The target is eukaryotic translation initiation factor eIF1 from Anaeramoeba flamelloides.

Target sequence: MTDIQNLETYDPFEDVDQDTETKKTKTSVFQPIHLRVKTRRGKKKITTIENLSSEFDLKMMLKEMRKKFCCNGSIVNDERLGEVIQLSGDQREPVAEFLIQEEITTKRGIKIHGN

Starting nanobody, numbered sequentially along the chain: QVKLQESGGGLVQPGESLTLSCAVSVRLFRPARMGWYRQAPGKQREMVASISRQGRTDYLDSVKGRFTVSRDNTKNTVKLQMNSLKPEDTAIYYCNAIIIKGGQLYDYWGQGTQVTVSS

Here is the predicted structure of the unmutated complex.
Amino acid sequence: MTDIQNLETYDPFEDVDQDTETKKTKTSVFQPIHLRVKTRRGKKKITTIENLSSEFDLKMMLKEMRKKFCCNGSIVNDERLGEVIQLSGDQREPVAEFLIQEEITTKRGIKIHGN
Amino acid sequence: QVKLQESGGGLVQPGESLTLSCAVSVRLFRPARMGWYRQAPGKQREMVASISRQGRTDYLDSVKGRFTVSRDNTKNTVKLQMNSLKPEDTAIYYCNAIIIKGGQLYDYWGQGTQVTVSS
């Protein structure tokens, strides 16, 4: 399958959902997953996980994190950011560990905001 | 820990149909592409059909109109409906999945299932 045509200098990560090759081409994808904390009414904190792509099963990720961190959570749709996972409390460090352990991304692919 | 499990191969007569199925055992990921390759004795492995997460398909020219690939993103399964089978379609058929992990593409392959179309 090395003889892929019409994909000359194509970046497979840029258009993964449109035209993905079976070639073992590694391409560095730009934007990290962002971990943020918001303070809500009553000083309660919410952790958001942004920039998750369609290559992940977000419902299963949420289920696993709720169980592992013993917290509540939801998936919300943002017009600009797409689907965002929200978790109760400041879960930035546990989330970062989870993303690395489950091979969702690497340390360099995570940006932790605030503190 | 990604495993591909193929089924549905066998021996058939020309003009008959078979459906190949493959389940991709992966947690938290949805394969970017899934598909089927085949290899006949003495020949190189060739892509038969592939399908992206959004349902975009590619086919080997000689099977267009006879074979249909489909996938179920909830179960991470891919199927190949093979109609109007010919002796030329005899080969070992391999399931393939491309998964993006840590920003990198990984190919995973099944063990293969034999399809034999008697002459």

All structures and binding outcomes here are computed predictions, not measurements.

## Candidate 1: position 56

Carrying R to T at position 56, in CDR2, the binder probably binds about as well as the starting design, our first baseline. The arginine only grazes target Q18, and threonine finds no lasting partner, so there seems little to lose. The baseline stays.

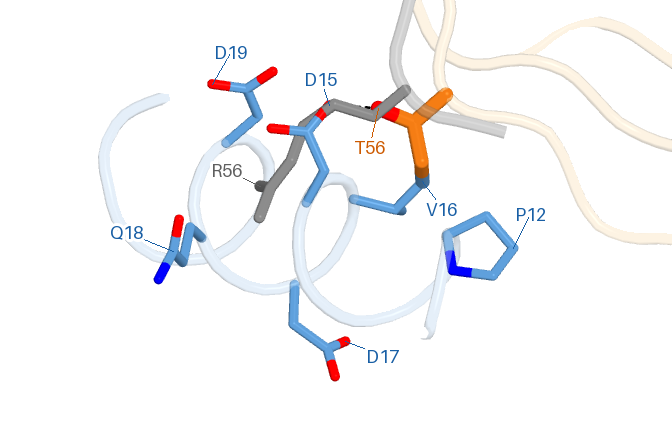
R to T at position 56 near target Q18 and D19, with the old side chain gray, the new one orange and target residues blue. Each close-up shows one of several predicted models, with close polar atoms joined by dashes; a bond that most other predictions lack is treated as absent in the text.

## Candidate 2: positions 28 and 98

For the variant with L to E at position 28 and I to P at position 98, predicted binding strength shrinks sharply. No reliable pose emerges, and both swaps are dropped.

In the baseline, CDR1's L28 nestles among target M60, M61, F98, E102 and I104, a mostly hydrophobic patch that should resist a charge. Binder I98 has no steady target contact, but proline could distort the base of CDR3, so either swap may be responsible.

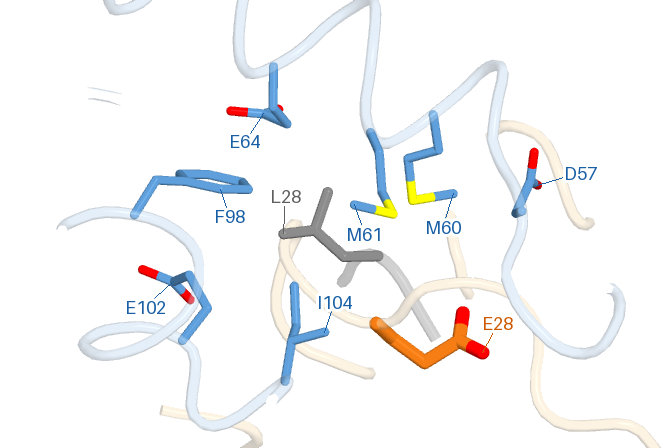
L to E at position 28, with target M60, M61, F98 and I104.

## Candidate 3: positions 29 and 103

Our model estimates that F to H at position 29, together with G to L at position 103, boosts binding. This becomes the baseline.

Binder F29 lies against target F56 and I104. Histidine keeps the F56 contact, and its polar ring adds a hydrogen bond to the backbone of target E103. In CDR3, leucine reaches target F30, where glycine only brushed target F13 and T27. The binder also shifts, and its R56 pairs with target E14. Either swap could account for the gain.

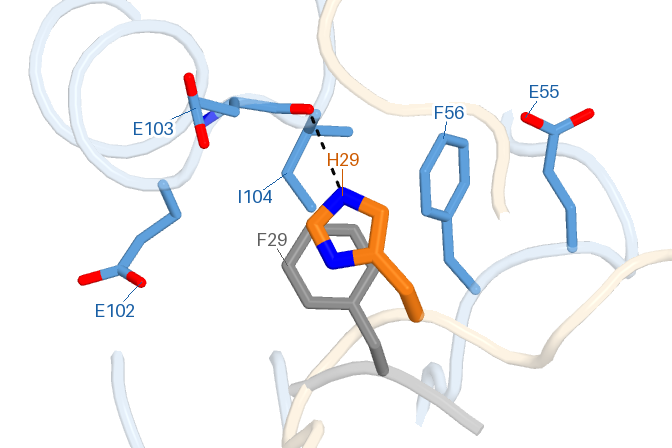
F to H at position 29, with target F56, E103 and I104.

## Candidate 4: positions 30 and 103

Predicted binding under R to K at position 30 and L to G at position 103 is impaired. Lysine keeps the backbone hydrogen bond to target E55 but, despite its positive charge, loses arginine's salt bridge to target D57. Glycine gives up most of the contact with target F30. Both losses plausibly matter, and the baseline stands.

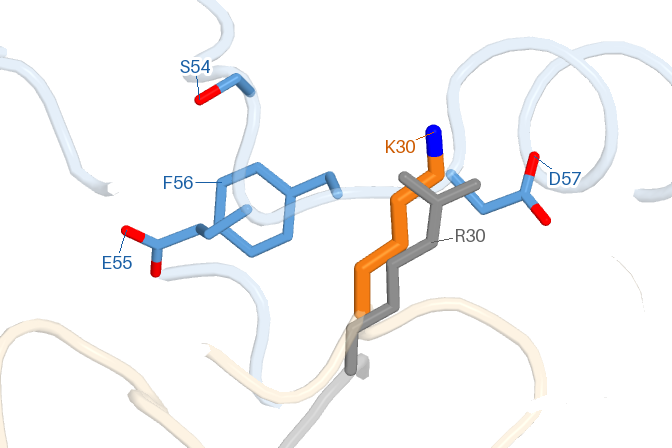
R to K at position 30, with target E55, F56 and D57.

## Candidate 5: positions 27 and 102

Carrying R to M at position 27 and G to D at position 102, the binder is probably weaker than the baseline. Binder R27 forms salt bridges with target E64 and E102, whereas neutral methionine simply rests against target M60 and E64. Aspartate retains the backbone hydrogen bond to target E103 but brings a like charge close to it. Both swaps appear poorly matched to an acidic surface, and neither is kept.

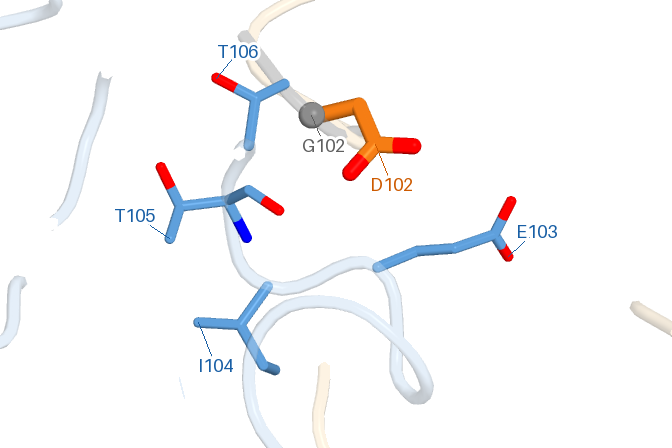
G to D at position 102, with target E103 and T106.

## Candidate 6: positions 27 and 30

For the variant with R to N at position 27 and R to F at position 30, computed binding strength falls steeply. Asparagine only skims the target and forms neither of R27's salt bridges. Phenylalanine keeps the backbone bond to target E55 but cannot pair with target D57. As the binder shifts, its K101 also loses a salt bridge to target E103. New hydrogen bonds elsewhere apparently cannot make up for the lost charge pairs, and the baseline stays.

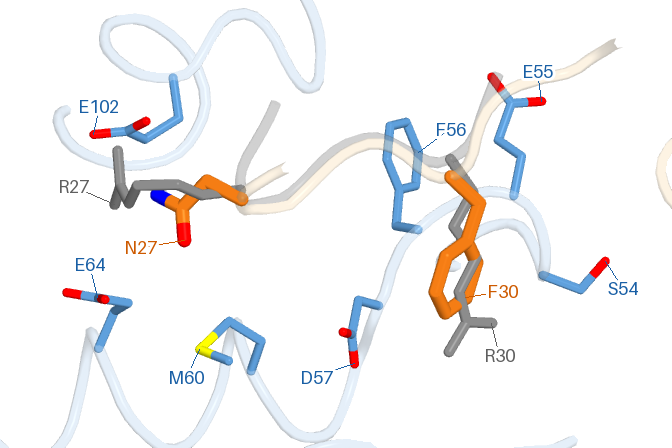
R to N at position 27 and R to F at position 30, with target E55, D57, E64 and E102.

## Candidate 7: position 105

Our model estimates that L to M at position 105 leaves binding essentially unchanged. This CDR3 leucine sits against target P12 and F13, while methionine only brushes target Y10. The salt bridge from binder R56 to target E14 also disappears, suggesting that these contacts near the target's N-terminus are dispensable. The swap is not adopted.

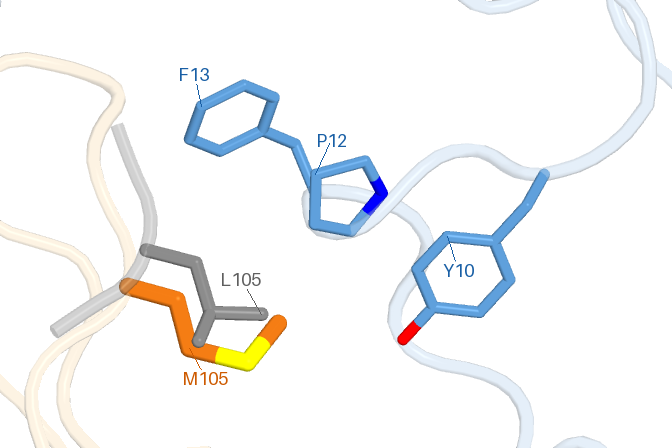
L to M at position 105, with target Y10, P12 and F13.

## Candidate 8: positions 30 and 103

With R to S at position 30 and L to Y at position 103, predicted binding is severely impaired. The model cannot place the binder with confidence, so there are no new contacts to inspect. Serine lacks the reach and charge that arginine offers target D57, and tyrosine may fit poorly where leucine meets target F30. Both are discarded.

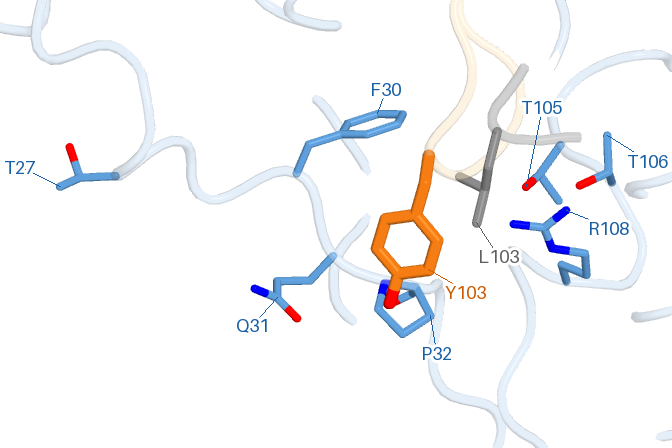
L to Y at position 103, with target F30, T105 and T106.

## Candidate 9: position 30

Carrying R to Y at position 30, the binder is probably far weaker than the baseline. Again no dependable pose appears, and this time a single swap is responsible. Arginine lies along target E55 and F56 and pairs with target D57, a role that a neutral aromatic ring seems unable to fill. Binder R30 stays.

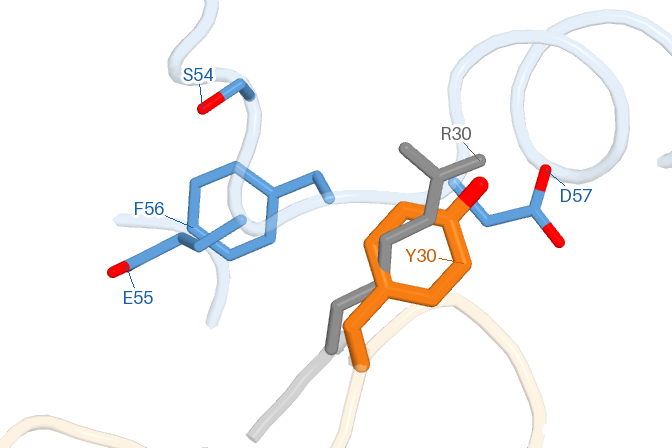
R to Y at position 30, with target E55, F56 and D57.

## Candidate 10: position 102

For the variant with G to S at position 102, predicted binding strength grows. Serine makes the same backbone hydrogen bond to target E103 as glycine, and in the adjusted pose binder H29 also presses against that glutamate.

The contacts do not fully explain the gain. Serine may restrain the flexible CDR3 loop without the repulsive charge that aspartate brought. This is the new baseline.

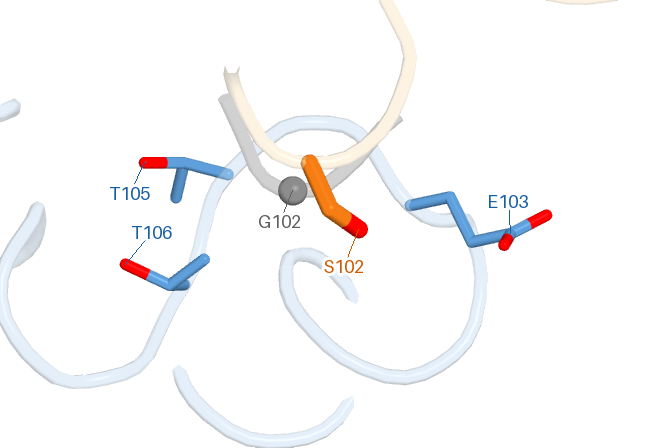
G to S at position 102, with target E103, T105 and T106.

## Candidate 11: positions 32 and 106

Our model estimates that A to R at position 32, combined with Y to R at position 106, strengthens binding. CDR1's A32 hardly reaches target P12, and CDR3's Y106 has no steady partner. Now R32 forms a salt bridge with target E55, and R106 forms one with target E103. Binder R53 also pairs with target E55, and binder I100 gains contact with target V29.

Placing positive charges beside these glutamates is the likely benefit, though the two swaps cannot be credited separately. Both enter the baseline.

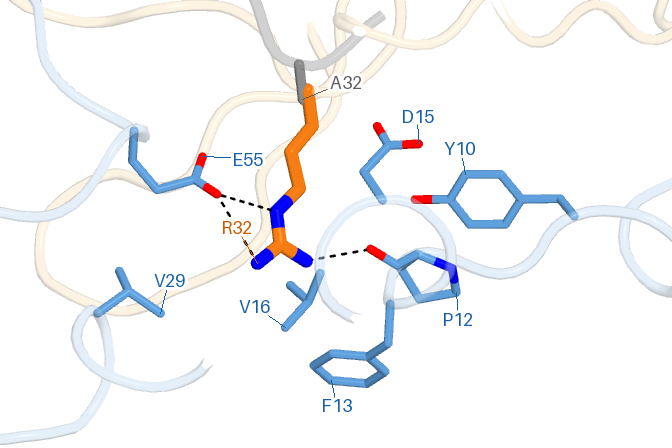
A to R at position 32, with target P12, V29 and E55.

## Candidate 12: positions 105 and 106

Under L to D at position 105 and R to G at position 106, binding is expected to weaken. By now binder L105 has no steady target contact, and aspartate gains none. Glycine removes the salt bridge to target E103, and binder I100 slips off target V29. This fits a useful role for R106, although the added negative charge may also hurt. The baseline is retained.

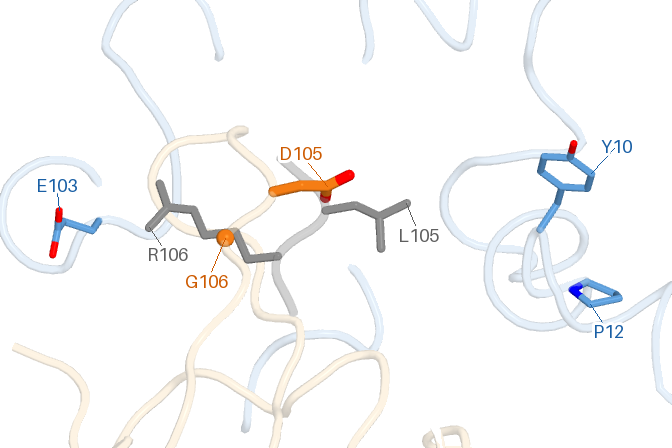
L to D at position 105 and R to G at position 106, with target Y10, P12 and E103.

## Candidate 13: positions 27 and 28

Carrying R to H at position 27 and L to R at position 28, the binder is probably much weaker than the baseline. No credible pose results, and both swaps are rejected. Histidine, short and mostly neutral, is a poor substitute in the salt bridges to target E64 and E102. Arginine at 28 would push a charge into leucine's hydrophobic seat. The arginine has effectively moved along by one residue, suggesting that charge helps only where it is well placed.

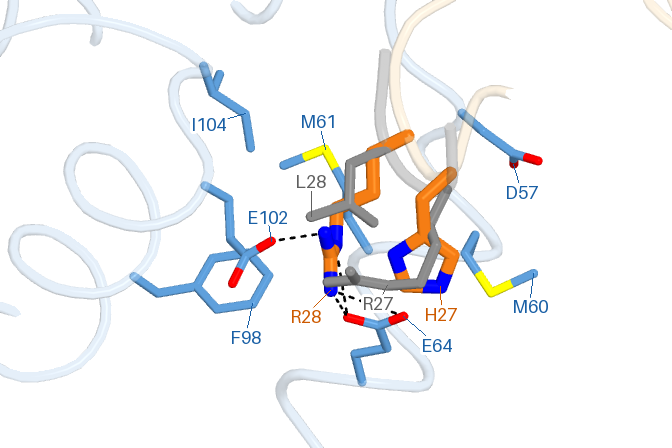
R to H at position 27 and L to R at position 28, with target M60, M61, E64, F98 and E102.

## Candidate 14: position 54

For the variant with Q to V at position 54, predicted binding strength holds steady. This CDR2 glutamine makes only glancing contact with target D19, and valine makes none that lasts. The position appears peripheral, and the baseline is unchanged.

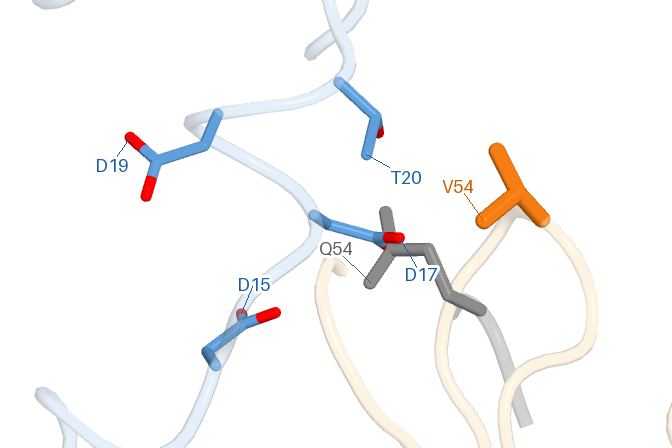
Q to V at position 54, with target D17 and D19.

## Candidate 15: positions 32 and 107

Our model estimates that R to F at position 32, with D to M at position 107, greatly diminishes binding. Phenylalanine cannot form arginine's salt bridge and scarcely meets target E55, and binder I100 loses that glutamate too. Neither residue at binder position 107 engages the target steadily. Losing R32 is thus the likelier cause, though it is not isolated. Neither swap is kept.

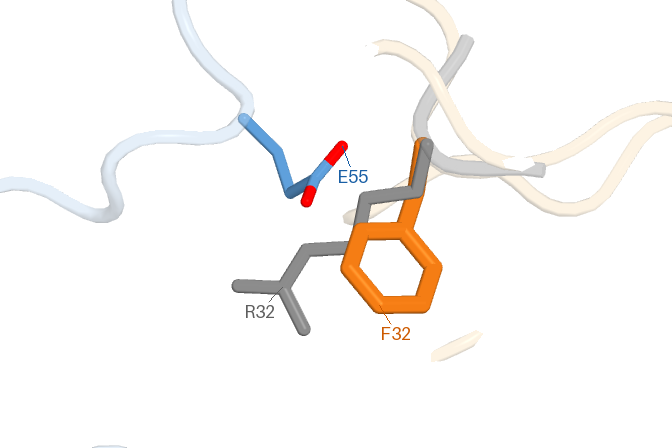
R to F at position 32, with target E55 and the old binder overlaid on the new pose.

## Candidate 16: positions 100 and 107

Predicted binding under I to L at position 100 and D to N at position 107 is preserved. Leucine keeps isoleucine's contact with target E55 but loses target V29, while binder R53 gains a hydrogen bond to target S54, perhaps compensating. Asparagine, like aspartate, has no steady partner. The baseline stays.

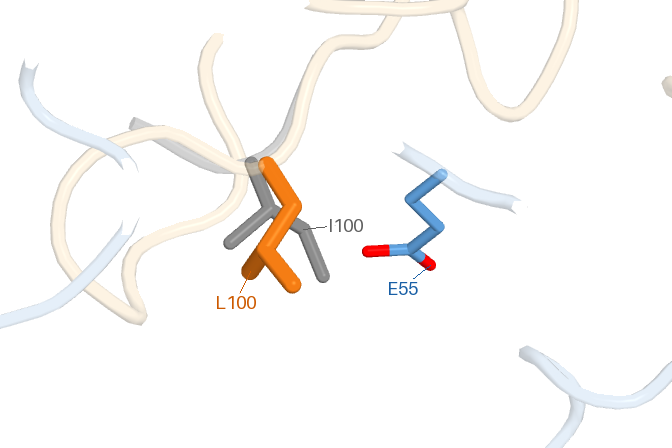
I to L at position 100, with target E55 and the old binder overlaid on the new pose.

## What the target wants

The best design is candidate 11, which has a confidently modelled interface and is predicted to bind far better than the start. It carries F to H at position 29, A to R at 32, G to S at 102, G to L at 103 and Y to R at 106.

Final sequence: QVKLQESGGGLVQPGESLTLSCAVSVRLHRPRRMGWYRQAPGKQREMVASISRQGRTDYLDSVKGRFTVSRDNTKNTVKLQMNSLKPEDTAIYYCNAIIIKSLQLRDYWGQGTQVTVSS

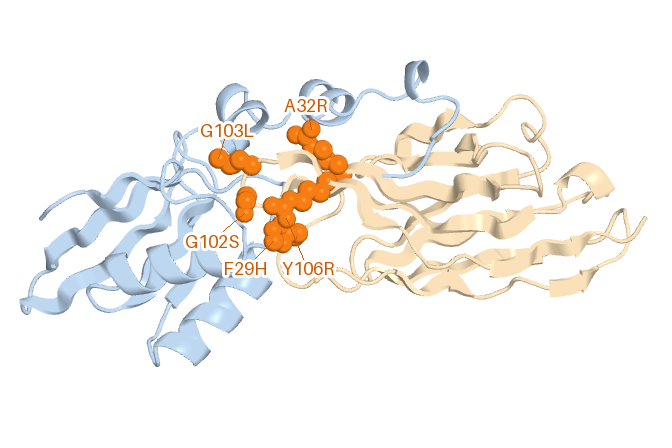
The final complex, with the target pale blue, the binder pale orange and side chains that differ from the start as orange spheres.

The predictions favor positive side chains around a hydrophobic anchor. Binder L28 supplies the anchor against target M60, M61, F98 and I104. Binder R27 pairs with target E64 and E102, binder R32 and R53 with target E55, and binder K101 and R106 with target E103. Arginine is also favored at binder position 30, although in the final model it lies along target S54, E55 and F56 without its earlier bridge to D57.

Elsewhere on the binder, the predictions favor a polar ring at 29 and a small, neutral serine at 102, both facing target E103. Aliphatic side chains suit 100 and 103, which finish against target V29. Positions 54, 56, 105 and 107 appear more tolerant.

The modelled losses argue against charging binder position 28, replacing the arginines at 27, 30, 32 or 106, and placing an acidic side chain beside target E103. Most of those warnings come from paired swaps, and only the one at position 30 is shown by a swap made alone.